Biochemist: The target is a dinitrogenase iron-molybdenum cofactor biosynthesis domain-containing protein from Heliobacteriaceae, possibly just one domain of it: MSILAIPVEGAQVCDHFGHSKSFAFIRLEDGKIVNQEILPTPTMQNRHEEFPLWFSSKQVDAVIVVRIGGGVYKTLKQKGMEIFKTSPASLEEAVQRFVQNTLDKVQEDELVSCGHKHH

The starting design is a 74-residue minibinder: NPPAYPIDYARLDRAIRRMEEHLREYPGTPEFLREMRADFVQALQRAPNHRGLQRVLRRLDRAIARAERAERRQ

Co-folded model of the target and the binder:
């Protein structure tokens, strides 16, 4: 069983993780959705600390994003969550791509090493 | 009755501990604290004798009251 957190705007995955007004929490069993809950993002004072707390209390295993900042990426990874990257998609499409195992994981070095230059 | 999903107590206990550590350093907004409270209430319904849940809920109730008073003064 897997629990996903996905930033959403209407029926679409929101491409601004940290500014998304809502999140979908999807429970999967054997590749099938067994529960879906869409909740407004609570107002936060410290998103790097508060998103991991929220997702941990929801027992989230994985997050699906279009883009994510390095700071919140690190704190989510520290809590044992995997972060997957999708091209722009509807919520339903993003979930199906995850179920079909066609999404790439975001790797720590692709967020940090983009600024690392060796001349 | 639909089947209950199993509780992962190790993950729950870590979430409780981290929430309590967070509350010592940050007040949080009432909206965030109430959302966290709702999740722990749901867990307590499934594990009513869990002392960690009882404790974190008392701390959350106090933090929410404090945060709401601070908003009224503004």
């Amino acid at each position: 069983m897997s629990i996903l957190a996905i930033p959403v705007e209407g029926a679409q995955v929101c491409d601004h993780f940290g500014h998304s007004k809502s999140f979908a929490f999807i429970r999967l069993e054997d590749g099938k959705i067994v529960n879906q809950e869409i909740l407004p993002t609570p107002t936060m004072q410290n998103r790097h600390e508060e998103f991991p707390l929220w997702f941990s209390s929801k027992q989230v295993d994985a997050v699906i994003v279009v883009r994510i900042g390095g700071g919140v990426y690190k704190t989510l990874k520290q809590k044992g969550m995997e972060i997957f990257k999708t091209s722009p998609a509807s919520l339903e499409e993003a979930v199906q791509r995850f179920v079909q195992n066609t999404l790439d994981k975001v790797q720590e070095d692709e967020l940090v090493s983009c600024g690392h230059k060796h001349h | 009755n639909p089947p209950a999903y199993p509780i992962d107590y190790a993950r729950l206990d870590r979430a409780i501990r981290r929430m309590e550590e967070h509350l010592r350093e940050y007040p949080g907004t009432p909206e965030f604290l109430r959302e966290m409270r709702a999740d722990f209430v749901q867990a307590l319904q499934r594990a009513p004798n869990h002392r960690g849940l009882q404790r974190v809920l008392r701390r959350l109730d106090r933090a929410i009251a404090r945060a709401e008073r601070a908003e009224r003064r503004q």

Where does it sit?

Structural biologist: Against a helical stretch of the target bearing E50, L53, W54, S57 and K58, flanked by the loops at P42 to Q45 and Q59 to D61. The binder approaches with its first two helices and adjoining loops. All structures and outcomes here are computed, not measured by experiment.

Biochemist: Each trial is compared with the template, the best design so far. What does R11D do in the binder's first helix?

Structural biologist: It ranks worse. R11 hydrogen-bonds to the backbone of target Q59 and V60 and forms a salt bridge with D61. Aspartate keeps no steady contact, probably because it is short and shares D61's charge. New hydrogen bonds from binder H22 and Y26 don't compensate.

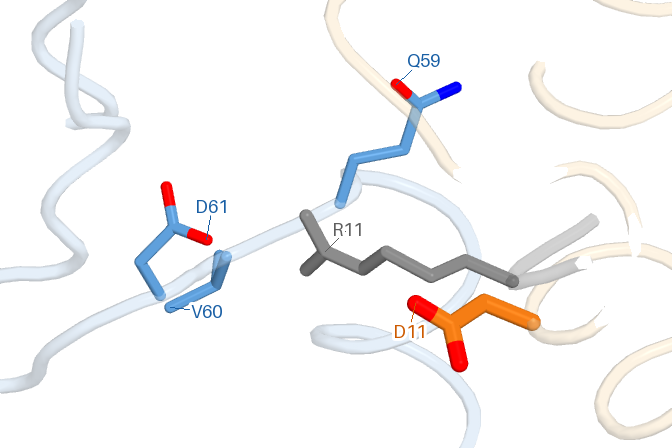
R11D beside target Q59, V60 and D61, with the old side chain gray, the new one orange and the target's residues blue. Only one of the repeated predictions is pictured each time, with dashes for its possible hydrogen bonds; the text follows the consensus of the predictions, so the two can differ.

Biochemist: And F32R, in the second helix?

Structural biologist: Computed binding goes down sharply. F32 lies against target P42, M44, E50 and L53, a largely nonpolar patch. With arginine, the binder cannot be placed reliably. Burying a charge there is presumably costly, even with E50 nearby.

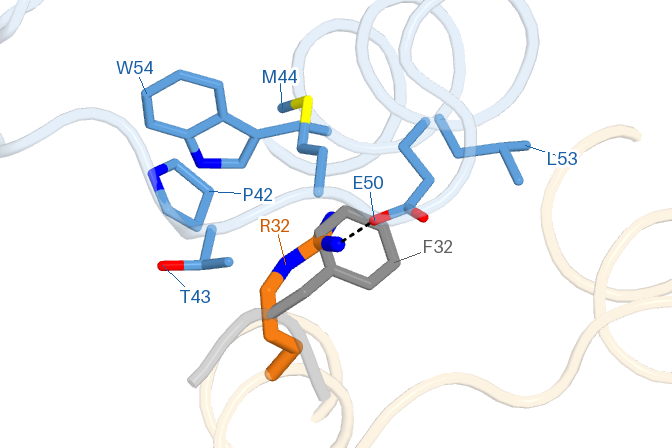
F32R with target P42, M44, E50, L53 and W54.

Biochemist: What about D39K, further along that helix?

Structural biologist: It ranks far worse. D39 hydrogen-bonds to target S57 and pairs with K58, while the lysine variant yields no trustworthy complex. A long, positive side chain may both crowd S57 and repel K58.

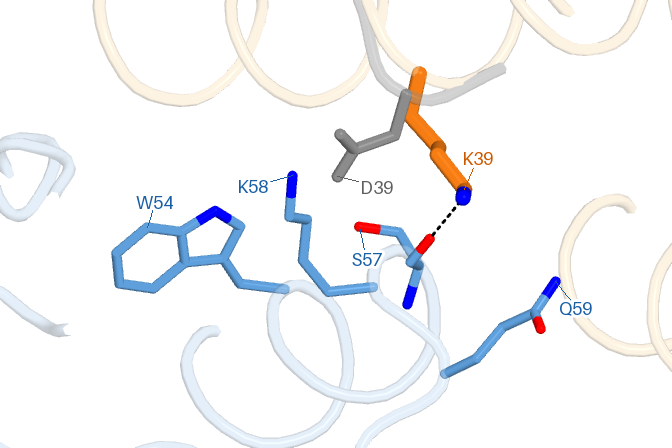
D39K near target W54, S57, K58 and Q59.

Biochemist: How does E31F fare?

Structural biologist: Far worse in rank. Binder E31 touches target P42 and hydrogen-bonds to T43, including its backbone. Phenylalanine cannot make those bonds and finds no lasting contact. The binder also shifts, so losing this polar attachment may unsettle the wider interface.

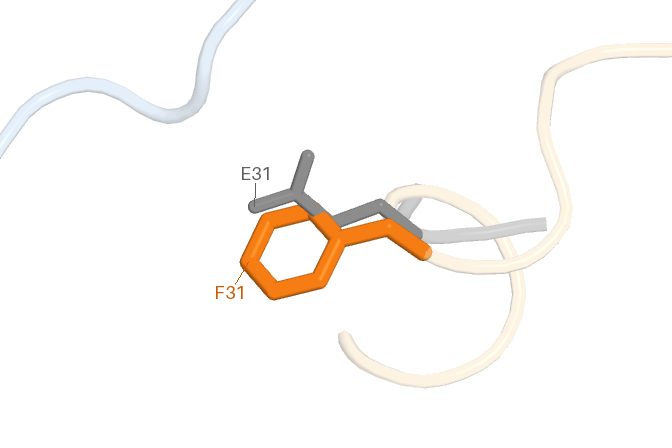
E31F with the old binder laid onto the new pose and no target residue close enough to draw.

Biochemist: What happens with A15P?

Structural biologist: Computed binding drops steeply. Binder A15 only grazes target S56. Proline sits more closely against it, but binder R11 loses its bond to the target's V60 backbone. Proline lacks a backbone NH and probably distorts the first helix.

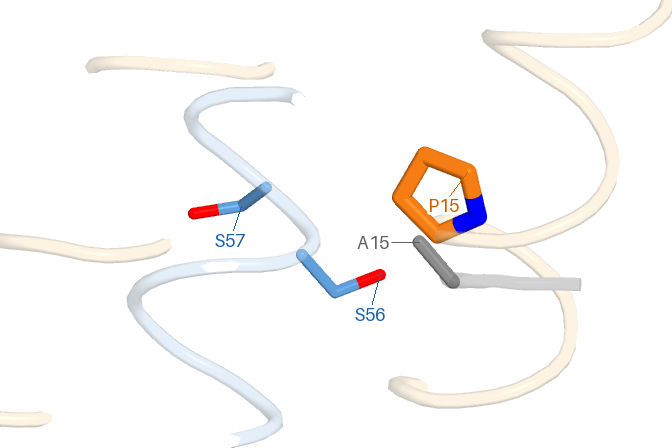
A15P beside target S56 and S57.

Biochemist: And A15K at the same position?

Structural biologist: That also ranks far worse. Lysine reaches target S57, while binder R11 loses its backbone bonds to both Q59 and V60. Lysine suits helices, so the two substitutions together suggest a tight spot that favors a small, helix-friendly residue.

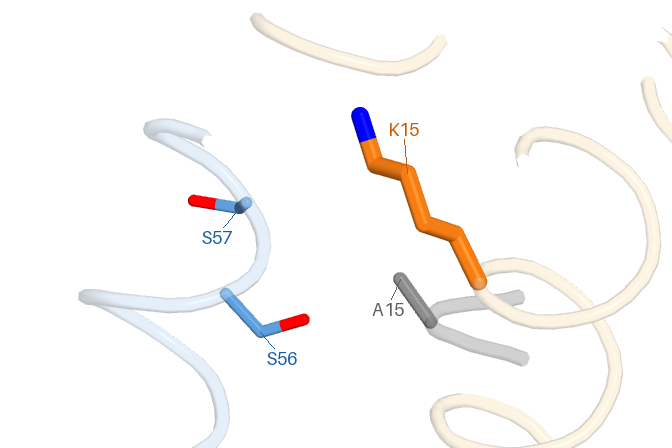
A15K beside target S56 and S57.

Biochemist: What does Y5W do, in the loop before the first helix?

Structural biologist: The rank is essentially unchanged. Binder Y5 rests on target M1 and R27; tryptophan keeps R27 and trades M1 for N35. This edge seems to accept either aromatic ring, so tyrosine stays.

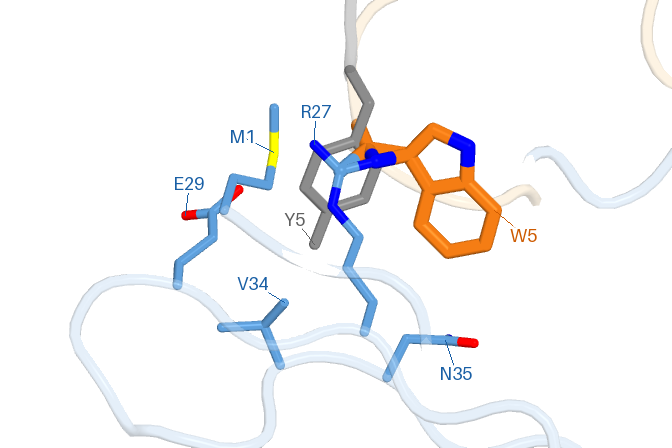
Y5W among target M1, R27, E29, V34 and N35.

Biochemist: And E25D, late in the first helix?

Structural biologist: Computed binding holds about level. Neither acid makes a stable contact with the target, so shortening the side chain probably matters little. The mutation isn't kept.

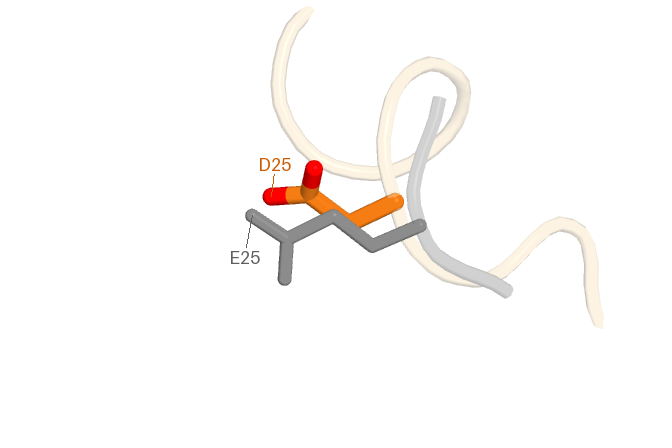
E25D, with no target residue close enough to draw.

Biochemist: Back in the second helix, what about E35M?

Structural biologist: It ranks worse. Binder E35 lies against target P42 and W54, hydrogen-bonds to W54 and forms a salt bridge with K58. Methionine preserves the packing but neither polar interaction, suggesting that a similar length alone is not enough.

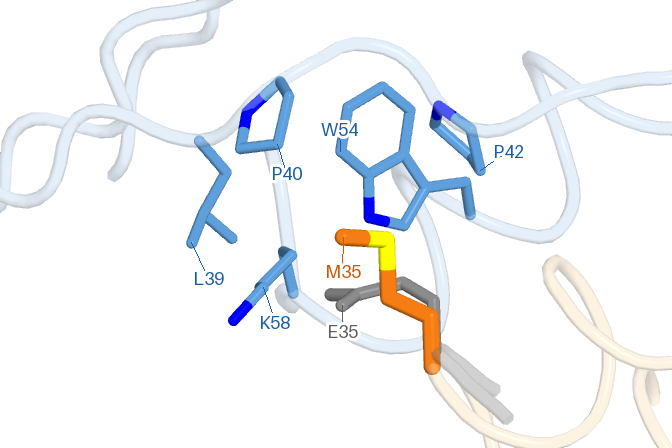
E35M with target L39, P40, P42, W54 and K58.

Biochemist: How does M19Q come out, in the first helix?

Structural biologist: Computed binding goes down a long way. Binder M19 only brushes target L53, and glutamine actually makes more contact with it. Elsewhere, binder R11 loses target V60 and binder E35 loses P42. The local contacts don't explain so large a drop, though an amide may be poorly suited to this nonpolar neighborhood.

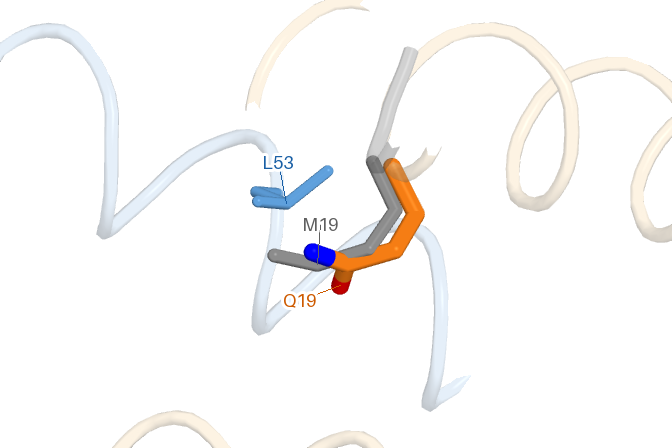
M19Q next to target L53.

Biochemist: What about R11A?

Structural biologist: It ranks worse. Alanine still touches target Q59, but arginine's backbone hydrogen bonds and its salt bridge with D61 are gone. Since a neutral residue loses ground just as aspartate does, the missing arginine interactions seem to matter even without repulsion.

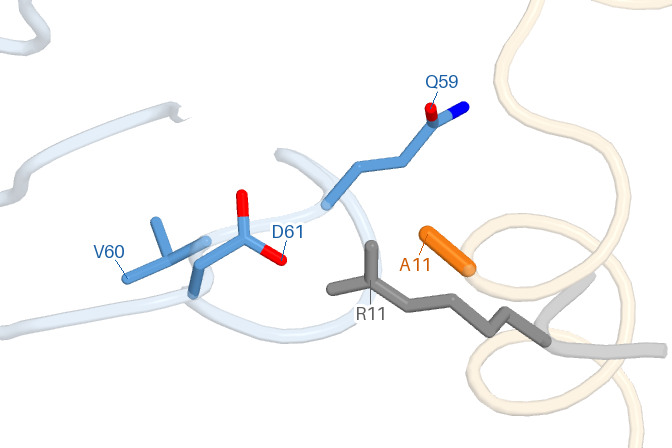
R11A beside target Q59, V60 and D61.

Biochemist: And F32S?

Structural biologist: Computed binding falls heavily. The ring's contacts with target P42, M44, E50 and L53 give way to a complex too uncertain to interpret. Serine is small and polar, and would probably leave that patch uncovered.

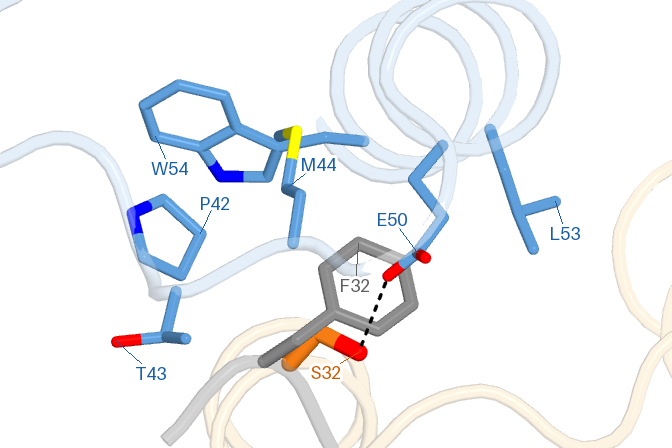
F32S with target P42, M44, E50, L53 and W54.

Biochemist: What does T29G do, in the loop between the two helices?

Structural biologist: The design ranks worse. Binder T29 hydrogen-bonds to the target's T43 backbone and nestles against T43 and Q45. Glycine only skims Q45 and E50. Losing the side chain removes that hold and may also loosen the loop.

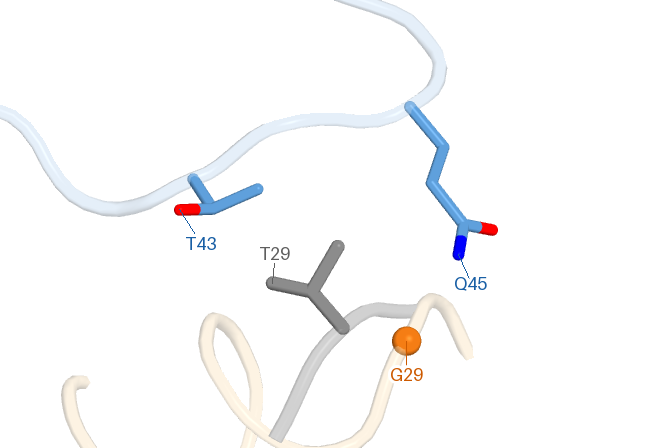
T29G near target T43 and Q45.

Biochemist: How about F32M?

Structural biologist: It ranks far worse. Methionine retains phenylalanine's contacts with target P42, M44 and E50, but exchanges L53 for W54. Taken with arginine and serine, this suggests that hydrophobicity alone is insufficient, and that the patch favors the broad, rigid ring.

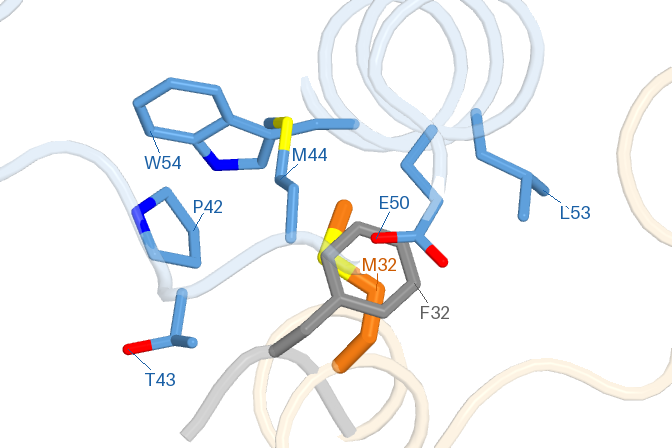
F32M with target P42, M44, E50, L53 and W54.

Biochemist: What happens with D39N?

Structural biologist: Computed binding goes up, and this becomes the template. Asparagine keeps aspartate's hydrogen bond and packing with target S57. It gives up K58, and binder E35 loses its salt bridge to that lysine too, so the contacts don't account for the gain. Perhaps a neutral amide is cheaper to shield from water. Considering D39K as well, a compact partner for S57 seems more important than a charge.

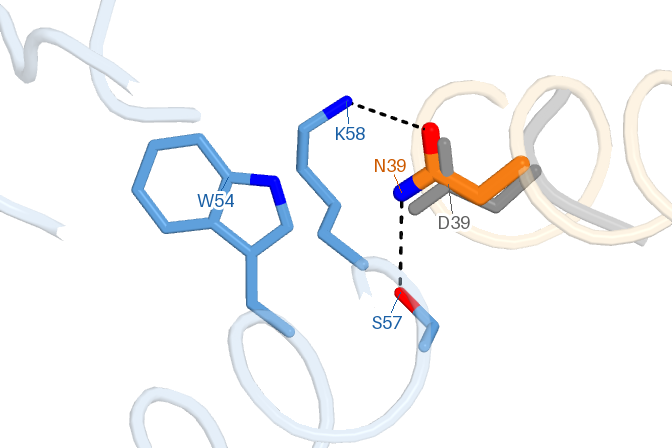
D39N near target W54, S57 and K58.

Biochemist: With N39 in place, what does E31V do?

Structural biologist: It ranks far worse than the new template. Binder E31's hydrogen bonds to target T43 disappear, along with its packing on P42, and valine hardly reaches T43. As with phenylalanine, a nonpolar side chain seems unable to replace those bonds. Valine's branching is also unfavorable in helices.

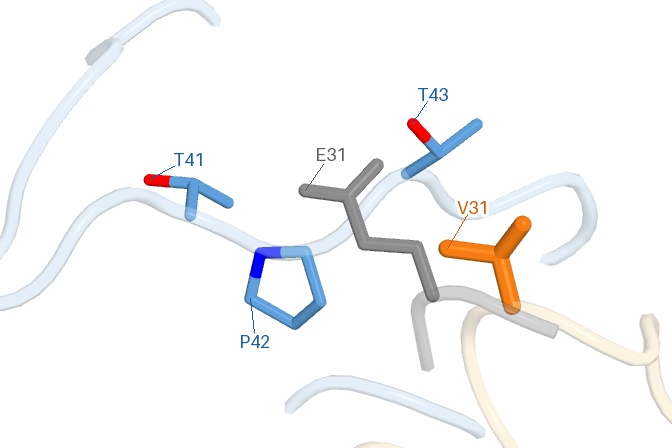
E31V near target T41, P42 and T43.

Biochemist: And E35Y on that template?

Structural biologist: Computed binding goes down markedly. Tyrosine still lies against target P42 and W54, but swaps glutamate's hydrogen bond to W54 for one to the P40 backbone. Binder T29 and R11 each lose a bond to the target's backbone. Both methionine and tyrosine forfeit the W54 bond, and the ring's bulk may add further disruption.

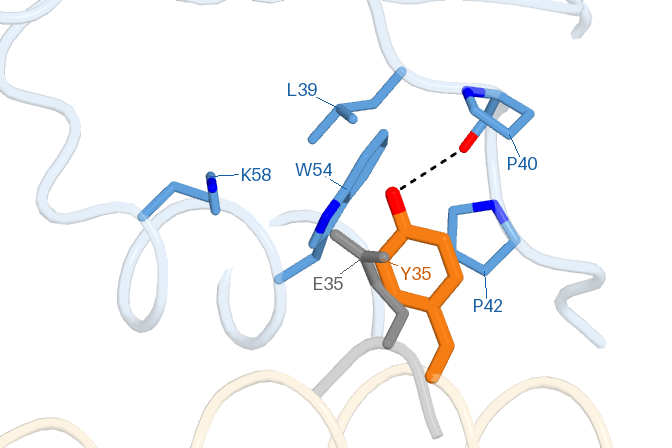
E35Y with target L39, P40, P42, W54 and K58.

Biochemist: What about H22L, in the first helix?

Structural biologist: It ranks better and becomes the template. Binder H22 touches target E50 and L53, whereas leucine settles against P52, L53 and K79. A nonpolar side chain plausibly suits proline, leucine and the hydrocarbon part of lysine. The binder shifts as well: R11 exchanges its backbone bonds with target Q59 and V60 for one with M1. The gain may therefore reflect the whole new arrangement.

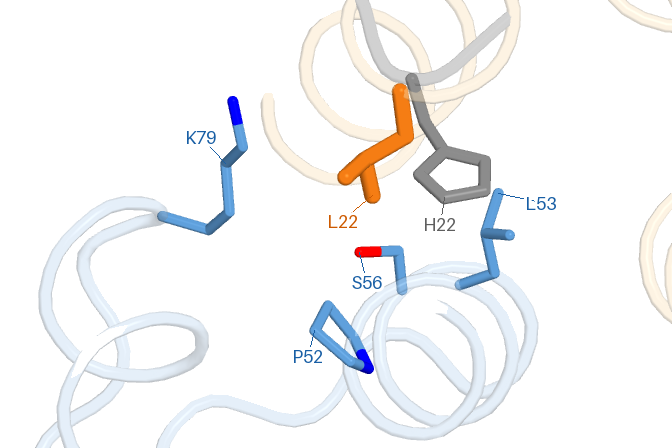
H22L with target P52, L53, S56 and K79, the old binder laid onto the new pose.

Biochemist: Which design is best overall?

Structural biologist: D39N+H22L, which ranks far better than the start and has a confidently predicted interface: NPPAYPIDYARLDRAIRRMEELLREYPGTPEFLREMRANFVQALQRAPNHRGLQRVLRRLDRAIARAERAERRQ

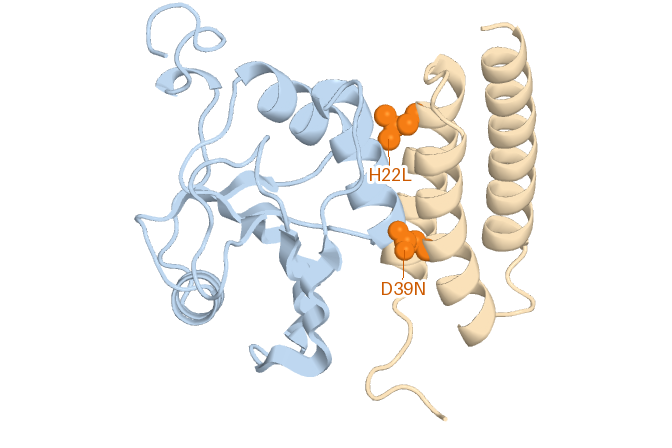
The whole final complex, with the target pale blue, the binder pale orange and the side chains that differ from the start as orange spheres.

Biochemist: So what does this target want from a binder?

Structural biologist: The predictions favor a nonpolar center around target L53, covered by binder M19, L22, F32 and M36. Position 32 appears to need its aromatic ring, and leucine is preferred to histidine at 22.

Around that center, they favor arginine at binder position 11 to pair with target D61, a neutral amide at 39 to bond with S57, and a small alanine at 15. In the final model, binder R14 also pairs with target D61, while R18 and E21 engage K79, though none of those three is mutated in these trials.

Binder T29, E31 and E35 are favored over their replacements, but their hydrogen bonds are absent from the final arrangement, so their roles there are less certain. Positions 5 and 25 tolerate the conservative changes tried.

The predictions argue against proline or lysine at 15, glutamine at 19, lysine at 39, and nonpolar replacements for the glutamates at 31 and 35. They also warn against chasing extra contact for its own sake: several mutations touch the target more closely and still rank far worse.